# Substitutions in an antibody Fv modelled against Sm D2

The target was small nuclear ribonucleoprotein Sm D2 from leotiomyceta.

Target sequence: MVDAKIQELMSKPRSELTEYEVAQVEEHELTTGPLSILQTAVRSRTQVLISCRNNRKILARVKAFDRHCNMVLENAKEMWTETPRLSNGSMGRKVNKDRFISKLFLRGDSVILVLLS

Starting Fv, with heavy (HC) and light (LC) chains each numbered sequentially: VH: DVQLQESGPSLVKPSQTLSLTCSVTGDTRNLVLWSWIRKFPGNRLEYMGYVTYKDDTLYNPSLKSRISITRDTSKNQYYLDLNSVTTEDTATYYCANNAPEYWGQGTLVTVSA VL: DIVLTQSPATLSVTPGNSVSLSCRASQSVFRLLHWYQQKSHESPRLLIKAASTRASGIPSRFSGSGSGTDFTLSINSVETEDFGMYFCQQLFSDPWTFGGGTKLEIK

All structures and binding outcomes here are predictions, with no experimental measurements behind them.

## HC Val32→Asn + HC Ala99→Leu

HC Val32, in CDR-H1, lay against target Gly33, Pro34, Ile37 and Leu113, while HC Ala99, in CDR-H3, grazed target Leu115. The variant ranked far worse than the parent sequence. Asn32 kept only Ile37 and hydrogen-bonded to the target's Val114 backbone; Leu99 reached target Leu115 and Leu116. A polar amide may suit this nonpolar patch poorly, but either substitution could have been responsible.

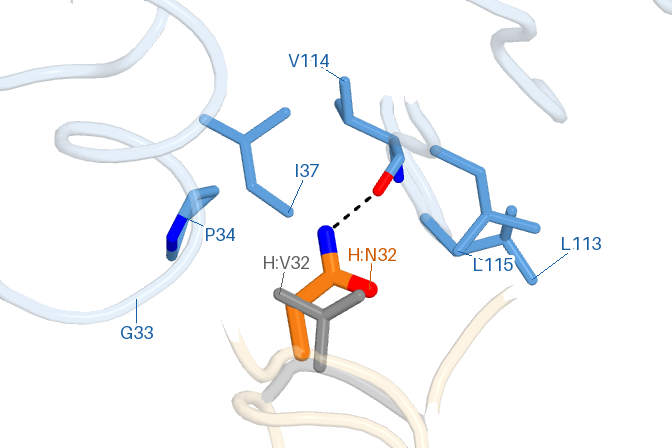
HC Val32→Asn near target Pro34, Ile37 and Val114, with the old side chain gray, the new one orange and target residues blue. The close-ups each come from a single predicted structure, whose polar contacts are dashed; a bond that most other predictions lack is treated as absent in the text.

## LC Leu32→Gln

In CDR-L1, LC Leu32 touched target Leu49 and Met79. Glutamine was predicted to diminish binding. It retained Leu49 but lost Met79, suggesting that a polar tip was a poor match for these hydrophobic neighbours.

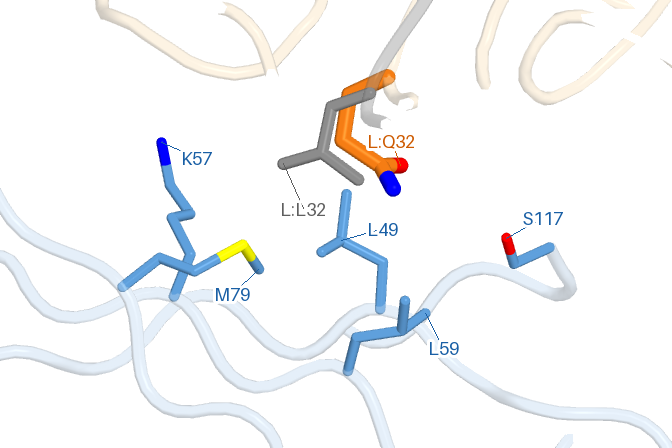
LC Leu32→Gln with target Leu49 and Met79.

## HC Arg29→His

HC Arg29, in CDR-H1, rested against target Thr32 and shared a backbone hydrogen bond with target Gly33. The ranking was essentially unchanged. Histidine preserved both interactions and added target Thr31, so the main chain probably mattered more here than arginine's charge.

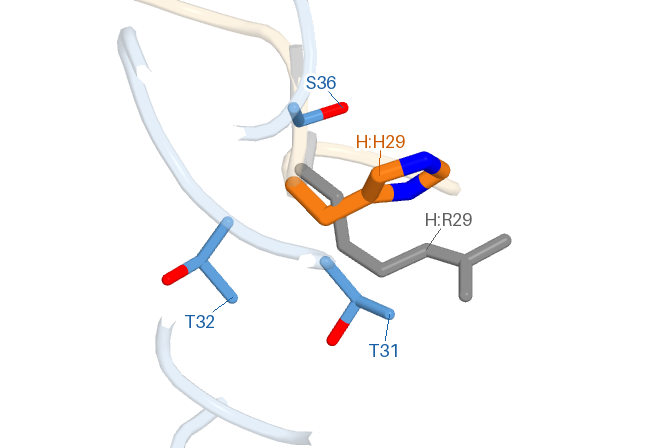
HC Arg29→His beside target Thr31 and Thr32.

## HC Val32→Leu + LC Phe92→Leu

HC Val32 occupied the target's Pro34 patch. LC Phe92, in CDR-L3, contacted target Met79, Trp80 and Asn96 and made a backbone hydrogen bond to target Lys57. This pair came out far behind in the prediction. The complex could not be modelled reliably, leaving no contacts to interpret.

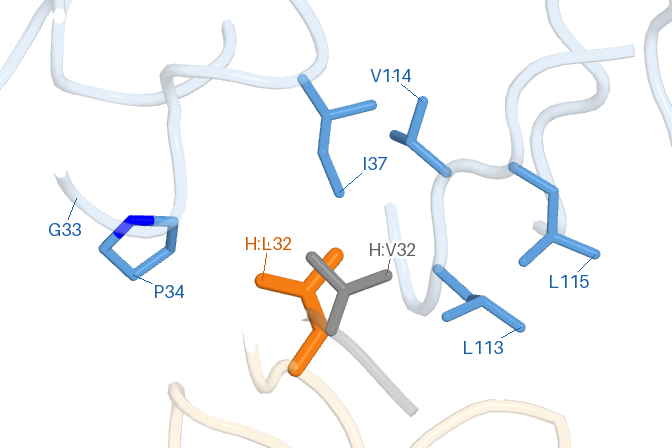
HC Val32→Leu with target Pro34, Ile37 and Leu113.

## LC Phe30→His

The ring of LC Phe30, in CDR-L1, spanned target Lys77, Met79, Asn96 and Asp98. With histidine, the Fv was predicted to bind far worse. His30 gained a hydrogen bond to the target's Lys97 backbone but lost Lys77, and HC Val32 and Leu33 both left target Leu113. The smaller, more polar ring probably covered this surface less effectively.

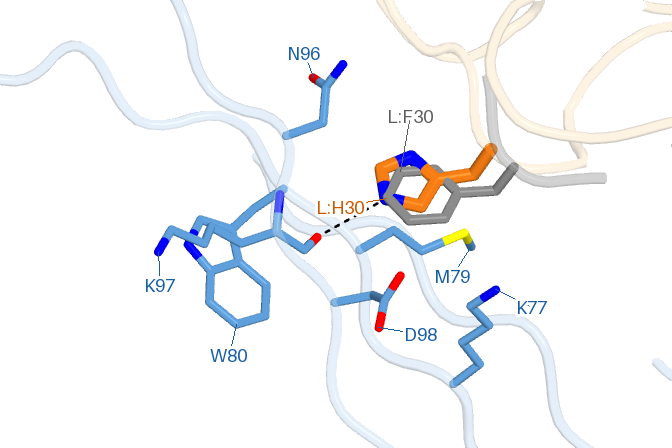
LC Phe30→His among target Lys77, Met79, Lys97 and Asp98.

## HC Asp56→Glu + LC Phe92→Val

HC Asp56, in CDR-H2, formed a salt bridge with target Arg53, and LC Phe92 covered target Met79, Trp80 and Asn96. The variant ranked worse. Glu56 kept the bridge and added target Ile112, whereas Val92 only brushed target Lys57 and Asn96. Lost aromatic packing was the likelier cause, although neither substitution was tested alone.

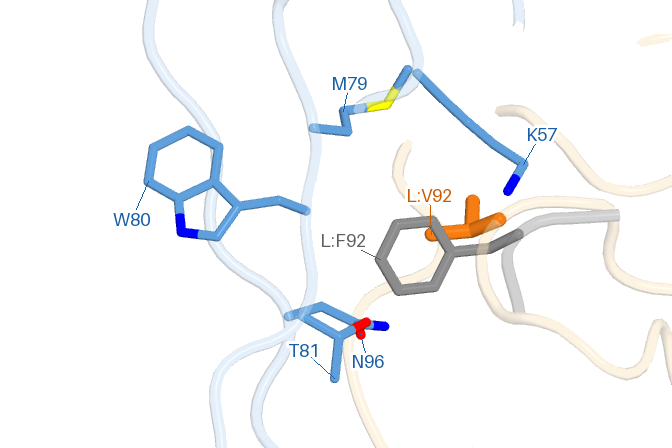
LC Phe92→Val near target Lys57, Met79, Trp80 and Asn96.

## HC Val32→Ile

This substitution added one carbon to HC Val32, which sat among target Gly33, Pro34, Ile37 and Leu113. It came out behind in the prediction. Ile32 exchanged Leu113 for target Val114 and Leu115, and HC Asn98 lost its contact with Leu115. The extra bulk may have shifted an already snug fit.

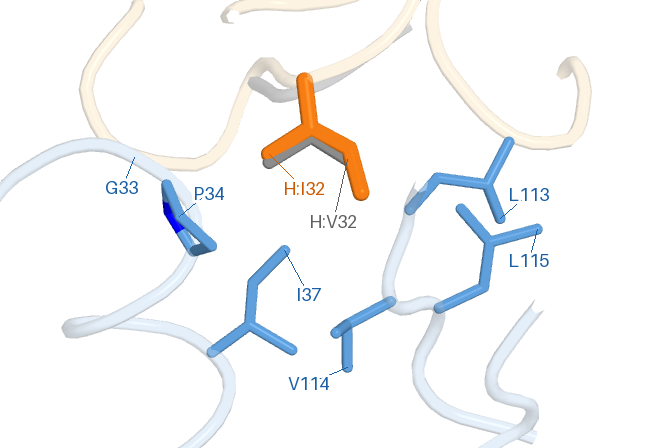
HC Val32→Ile with target Pro34, Leu113, Val114 and Leu115.

## HC Leu33→Phe

HC Leu33, in CDR-H1, leaned on target Leu113. Phenylalanine was predicted to bind worse. The ring reached both Leu113 and Leu115 of the target, but HC Val32 and Asn98, respectively, lost those partners. It seemingly displaced its neighbours' packing.

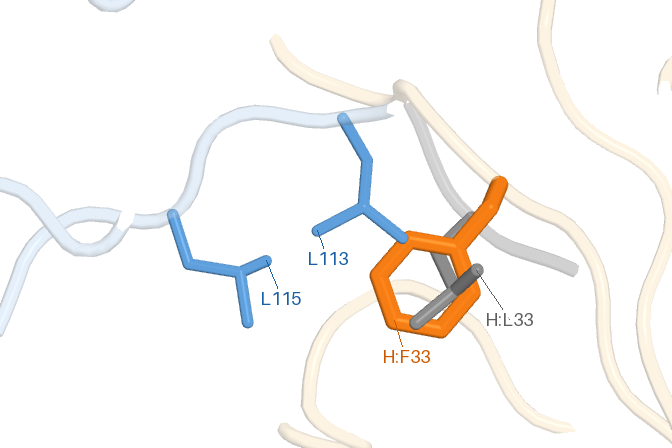
HC Leu33→Phe against target Leu113 and Leu115.

## LC Arg31→Lys

LC Arg31, in CDR-L1, hydrogen-bonded to target Gln47. Lysine left predicted binding about level. It made no persistent target contact, which implied that the hydrogen bond contributed little in this parent sequence.

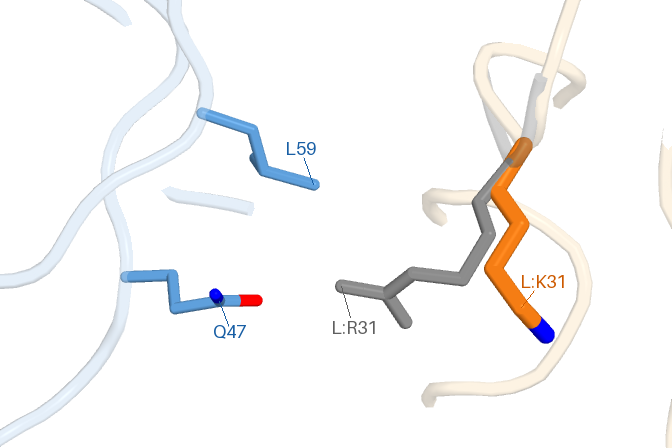
LC Arg31→Lys near target Gln47 and Leu59.

## HC Val32→Leu

Leucine now replaced HC Val32 at the target's Pro34 patch with no accompanying substitution. The variant ranked worse. Leu32 retained target Gly33, Pro34 and Ile37 but, like asparagine and isoleucine, lost Leu113. Valine's compact, nonpolar shape apparently fitted best. The much larger decline in the earlier double variant suggested that LC Phe92→Leu had added to the damage.

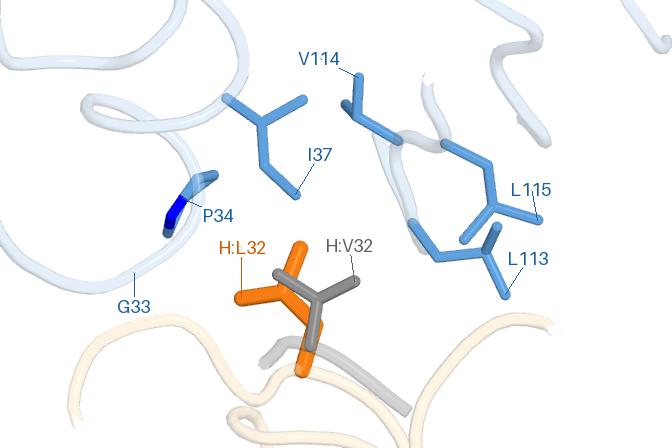
HC Val32→Leu beside target Gly33, Pro34, Ile37 and Leu113.

## LC Phe30→Tyr

Tyrosine added a hydroxyl to LC Phe30, the ring lying across target Lys77, Met79, Asn96 and Asp98. The prediction hardly moved. Tyr30 kept all these contacts and hydrogen-bonded to Asp98. Together with the histidine result, this suggested that a six-membered aromatic ring mattered more than an extra hydrogen bond.

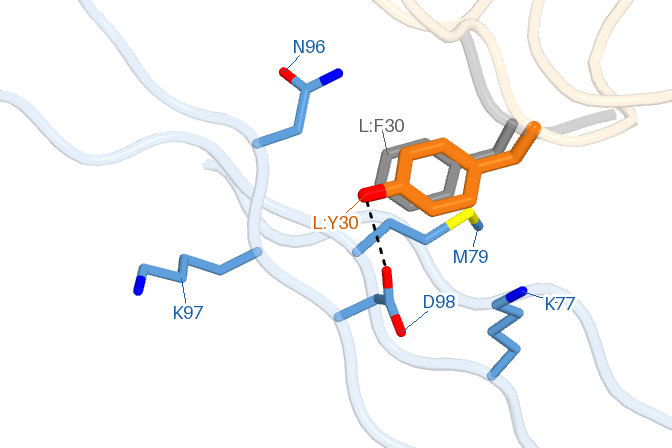
LC Phe30→Tyr with target Lys77, Met79, Asn96 and Asp98.

## LC Ala50→Tyr + LC Ala55→Leu

In CDR-L2, LC Ala50 only skimmed target Ser117, and LC Ala55 had no lasting target contact. The pair was predicted to boost binding and became the parent sequence. Tyr50 settled against target Leu49, Leu116 and Ser117 and hydrogen-bonded to the Leu116 backbone, while Leu55 stayed clear of the target. Tyrosine plausibly filled unused space, though its contribution was not isolated.

HC Asn98 again lost target Leu115, so that contact appeared dispensable.

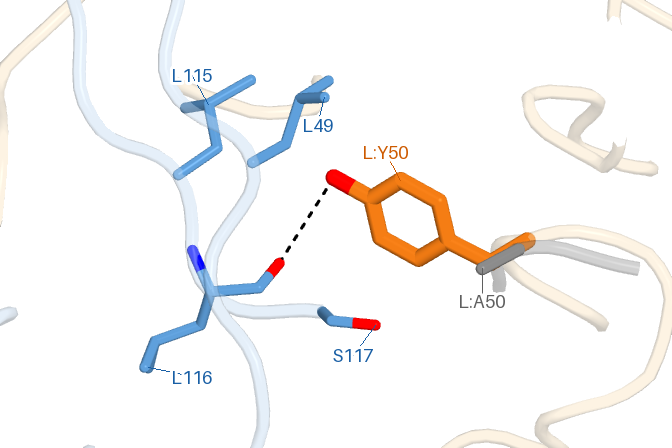
LC Ala50→Tyr beside target Leu49, Leu116 and Ser117.

## HC Lys54→His

HC Lys54, in CDR-H2, held its positive charge close to target Arg53. Histidine came out ahead in the prediction and was carried forward. It touched target Pro34 only lightly, and LC Leu91 gained contact with target Leu49. Because histidine is mostly uncharged at neutral pH, relief of repulsion was a likely explanation.

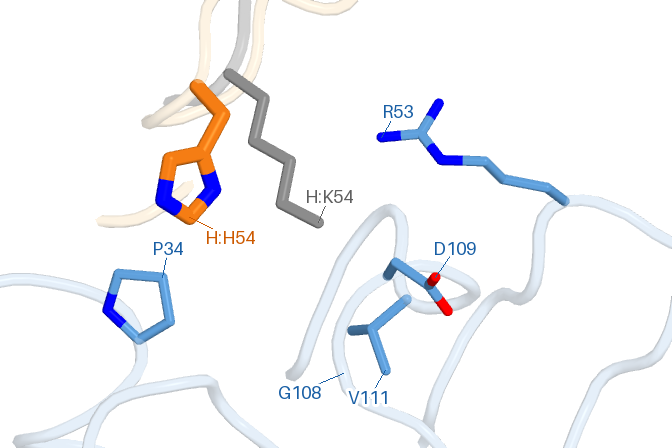
HC Lys54→His near target Pro34 and Arg53.

## HC Thr52→Val + LC Tyr50→Arg

HC Thr52, in CDR-H2, grazed target Ile112, while LC Tyr50 engaged target Leu49, Leu116 and Ser117. The variant ranked worse than the parent sequence. Val52 met target Ile112 and Leu113. Arg50 contacted target Leu59 and hydrogen-bonded to Ser117, but gave up Leu49 and Leu116, and LC Arg31 lost target Gln47 and Leu59. Removing the ring and crowding two arginines may have been costly, but the substitutions were not separated.

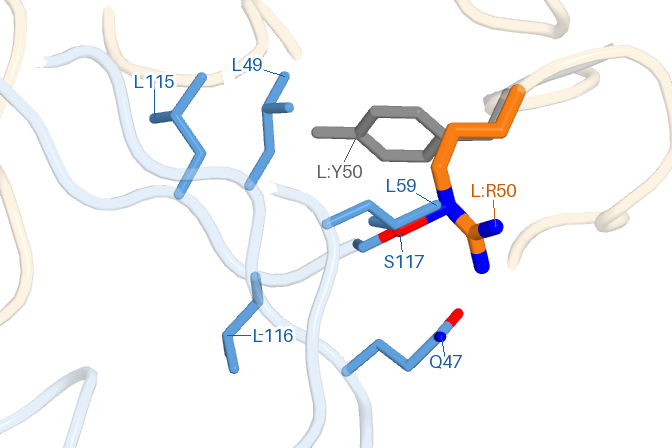
LC Tyr50→Arg among target Leu49, Leu59, Leu116 and Ser117.

## LC Gln27→Leu

LC Gln27, in CDR-L1, made only glancing contact with target Asn96. The leucine variant was predicted to bind better and became the new parent sequence. Leu27 lay against target Lys94, probably exploiting the hydrocarbon stretch of the lysine side chain.

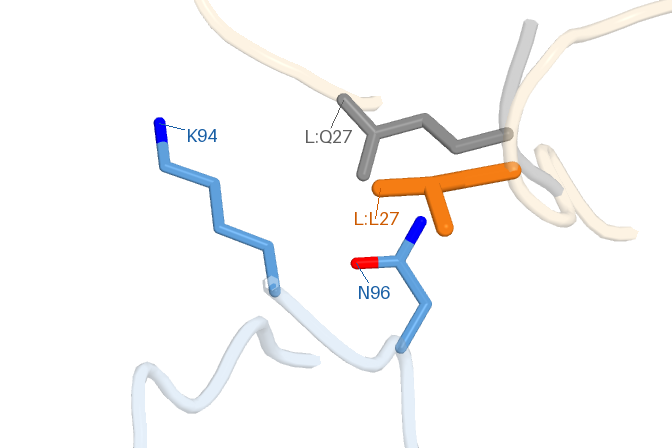
LC Gln27→Leu with target Lys94 and Asn96.

## HC His54→Ile + HC Asn98→Ile

HC His54 lightly touched target Pro34, as HC Asn98, in CDR-H3, did target Leu115. Together the substitutions were predicted to diminish binding. Ile54 merely brushed target Arg53, and Ile98 found no steady partner. These small contact changes did not explain the decline, but removing the charge at HC 54 evidently did not guarantee a good result.

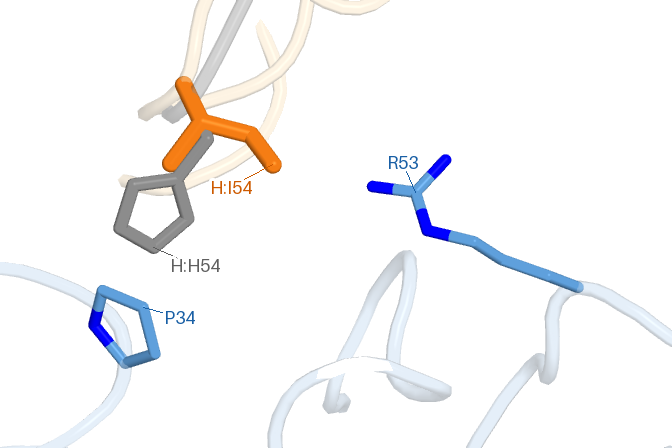
HC His54→Ile near target Pro34 and Arg53.

## LC Leu32→Met

LC Leu32 still contacted target Leu49 and Met79. Methionine came out behind in the prediction. It kept both partners, while LC Phe30 regained target Lys77 and LC Asp94 lost a salt bridge with target Lys57. The contacts gave no clear cause, although both methionine and glutamine lack leucine's branched, nonpolar end.

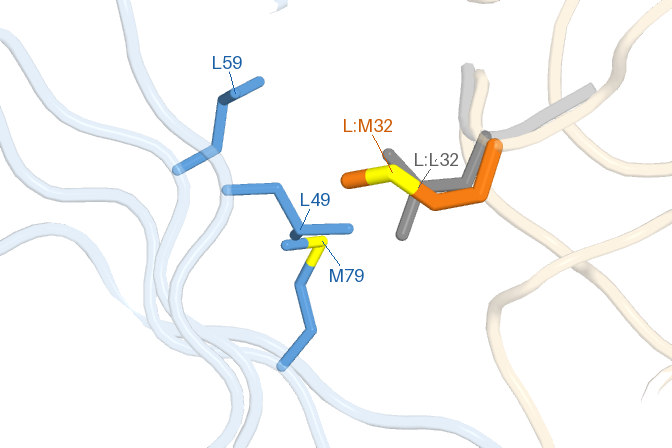
LC Leu32→Met with target Leu49 and Met79.

## The final design and what Sm D2 favors

The best design carried HC Lys54→His + LC Gln27→Leu + LC Ala50→Tyr + LC Ala55→Leu. It ranked far better than the starting Fv, with a confidently predicted interface.

Final sequence: VH: DVQLQESGPSLVKPSQTLSLTCSVTGDTRNLVLWSWIRKFPGNRLEYMGYVTYHDDTLYNPSLKSRISITRDTSKNQYYLDLNSVTTEDTATYYCANNAPEYWGQGTLVTVSA VL: DIVLTQSPATLSVTPGNSVSLSCRASLSVFRLLHWYQQKSHESPRLLIKYASTRLSGIPSRFSGSGSGTDFTLSINSVETEDFGMYFCQQLFSDPWTFGGGTKLEIK

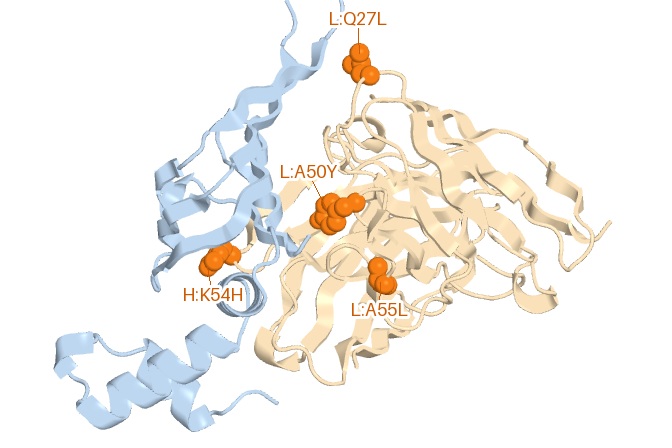
The whole final complex, with the target pale blue, the Fv pale orange and side chains differing from the start as orange spheres.

The predictions favored closely fitted nonpolar side chains at the core: valine at HC 32 against target Pro34 and Leu113, leucine at HC 33 against Leu113, and leucine at LC 32 against target Leu49 and Met79. Around Met79 they favored aromatic rings, with phenylalanine or tyrosine at LC 30 and, on evidence from paired substitutions only, phenylalanine at LC 92.

At the edges, they favored leucine at LC 27 beside target Lys94 and tyrosine at LC 50 beside target Leu116, the latter gained together with LC Leu55. Near target Arg53, histidine was preferred to lysine at HC 54, while HC Asp56 supplied a salt bridge. HC 29 and LC 31 each tolerated the alternative tried.

The predictions argued against a positive charge beside target Arg53, extra bulk at HC 32 or 33, and polar replacements in the hydrophobic core. New hydrogen bonds did not make up for lost packing.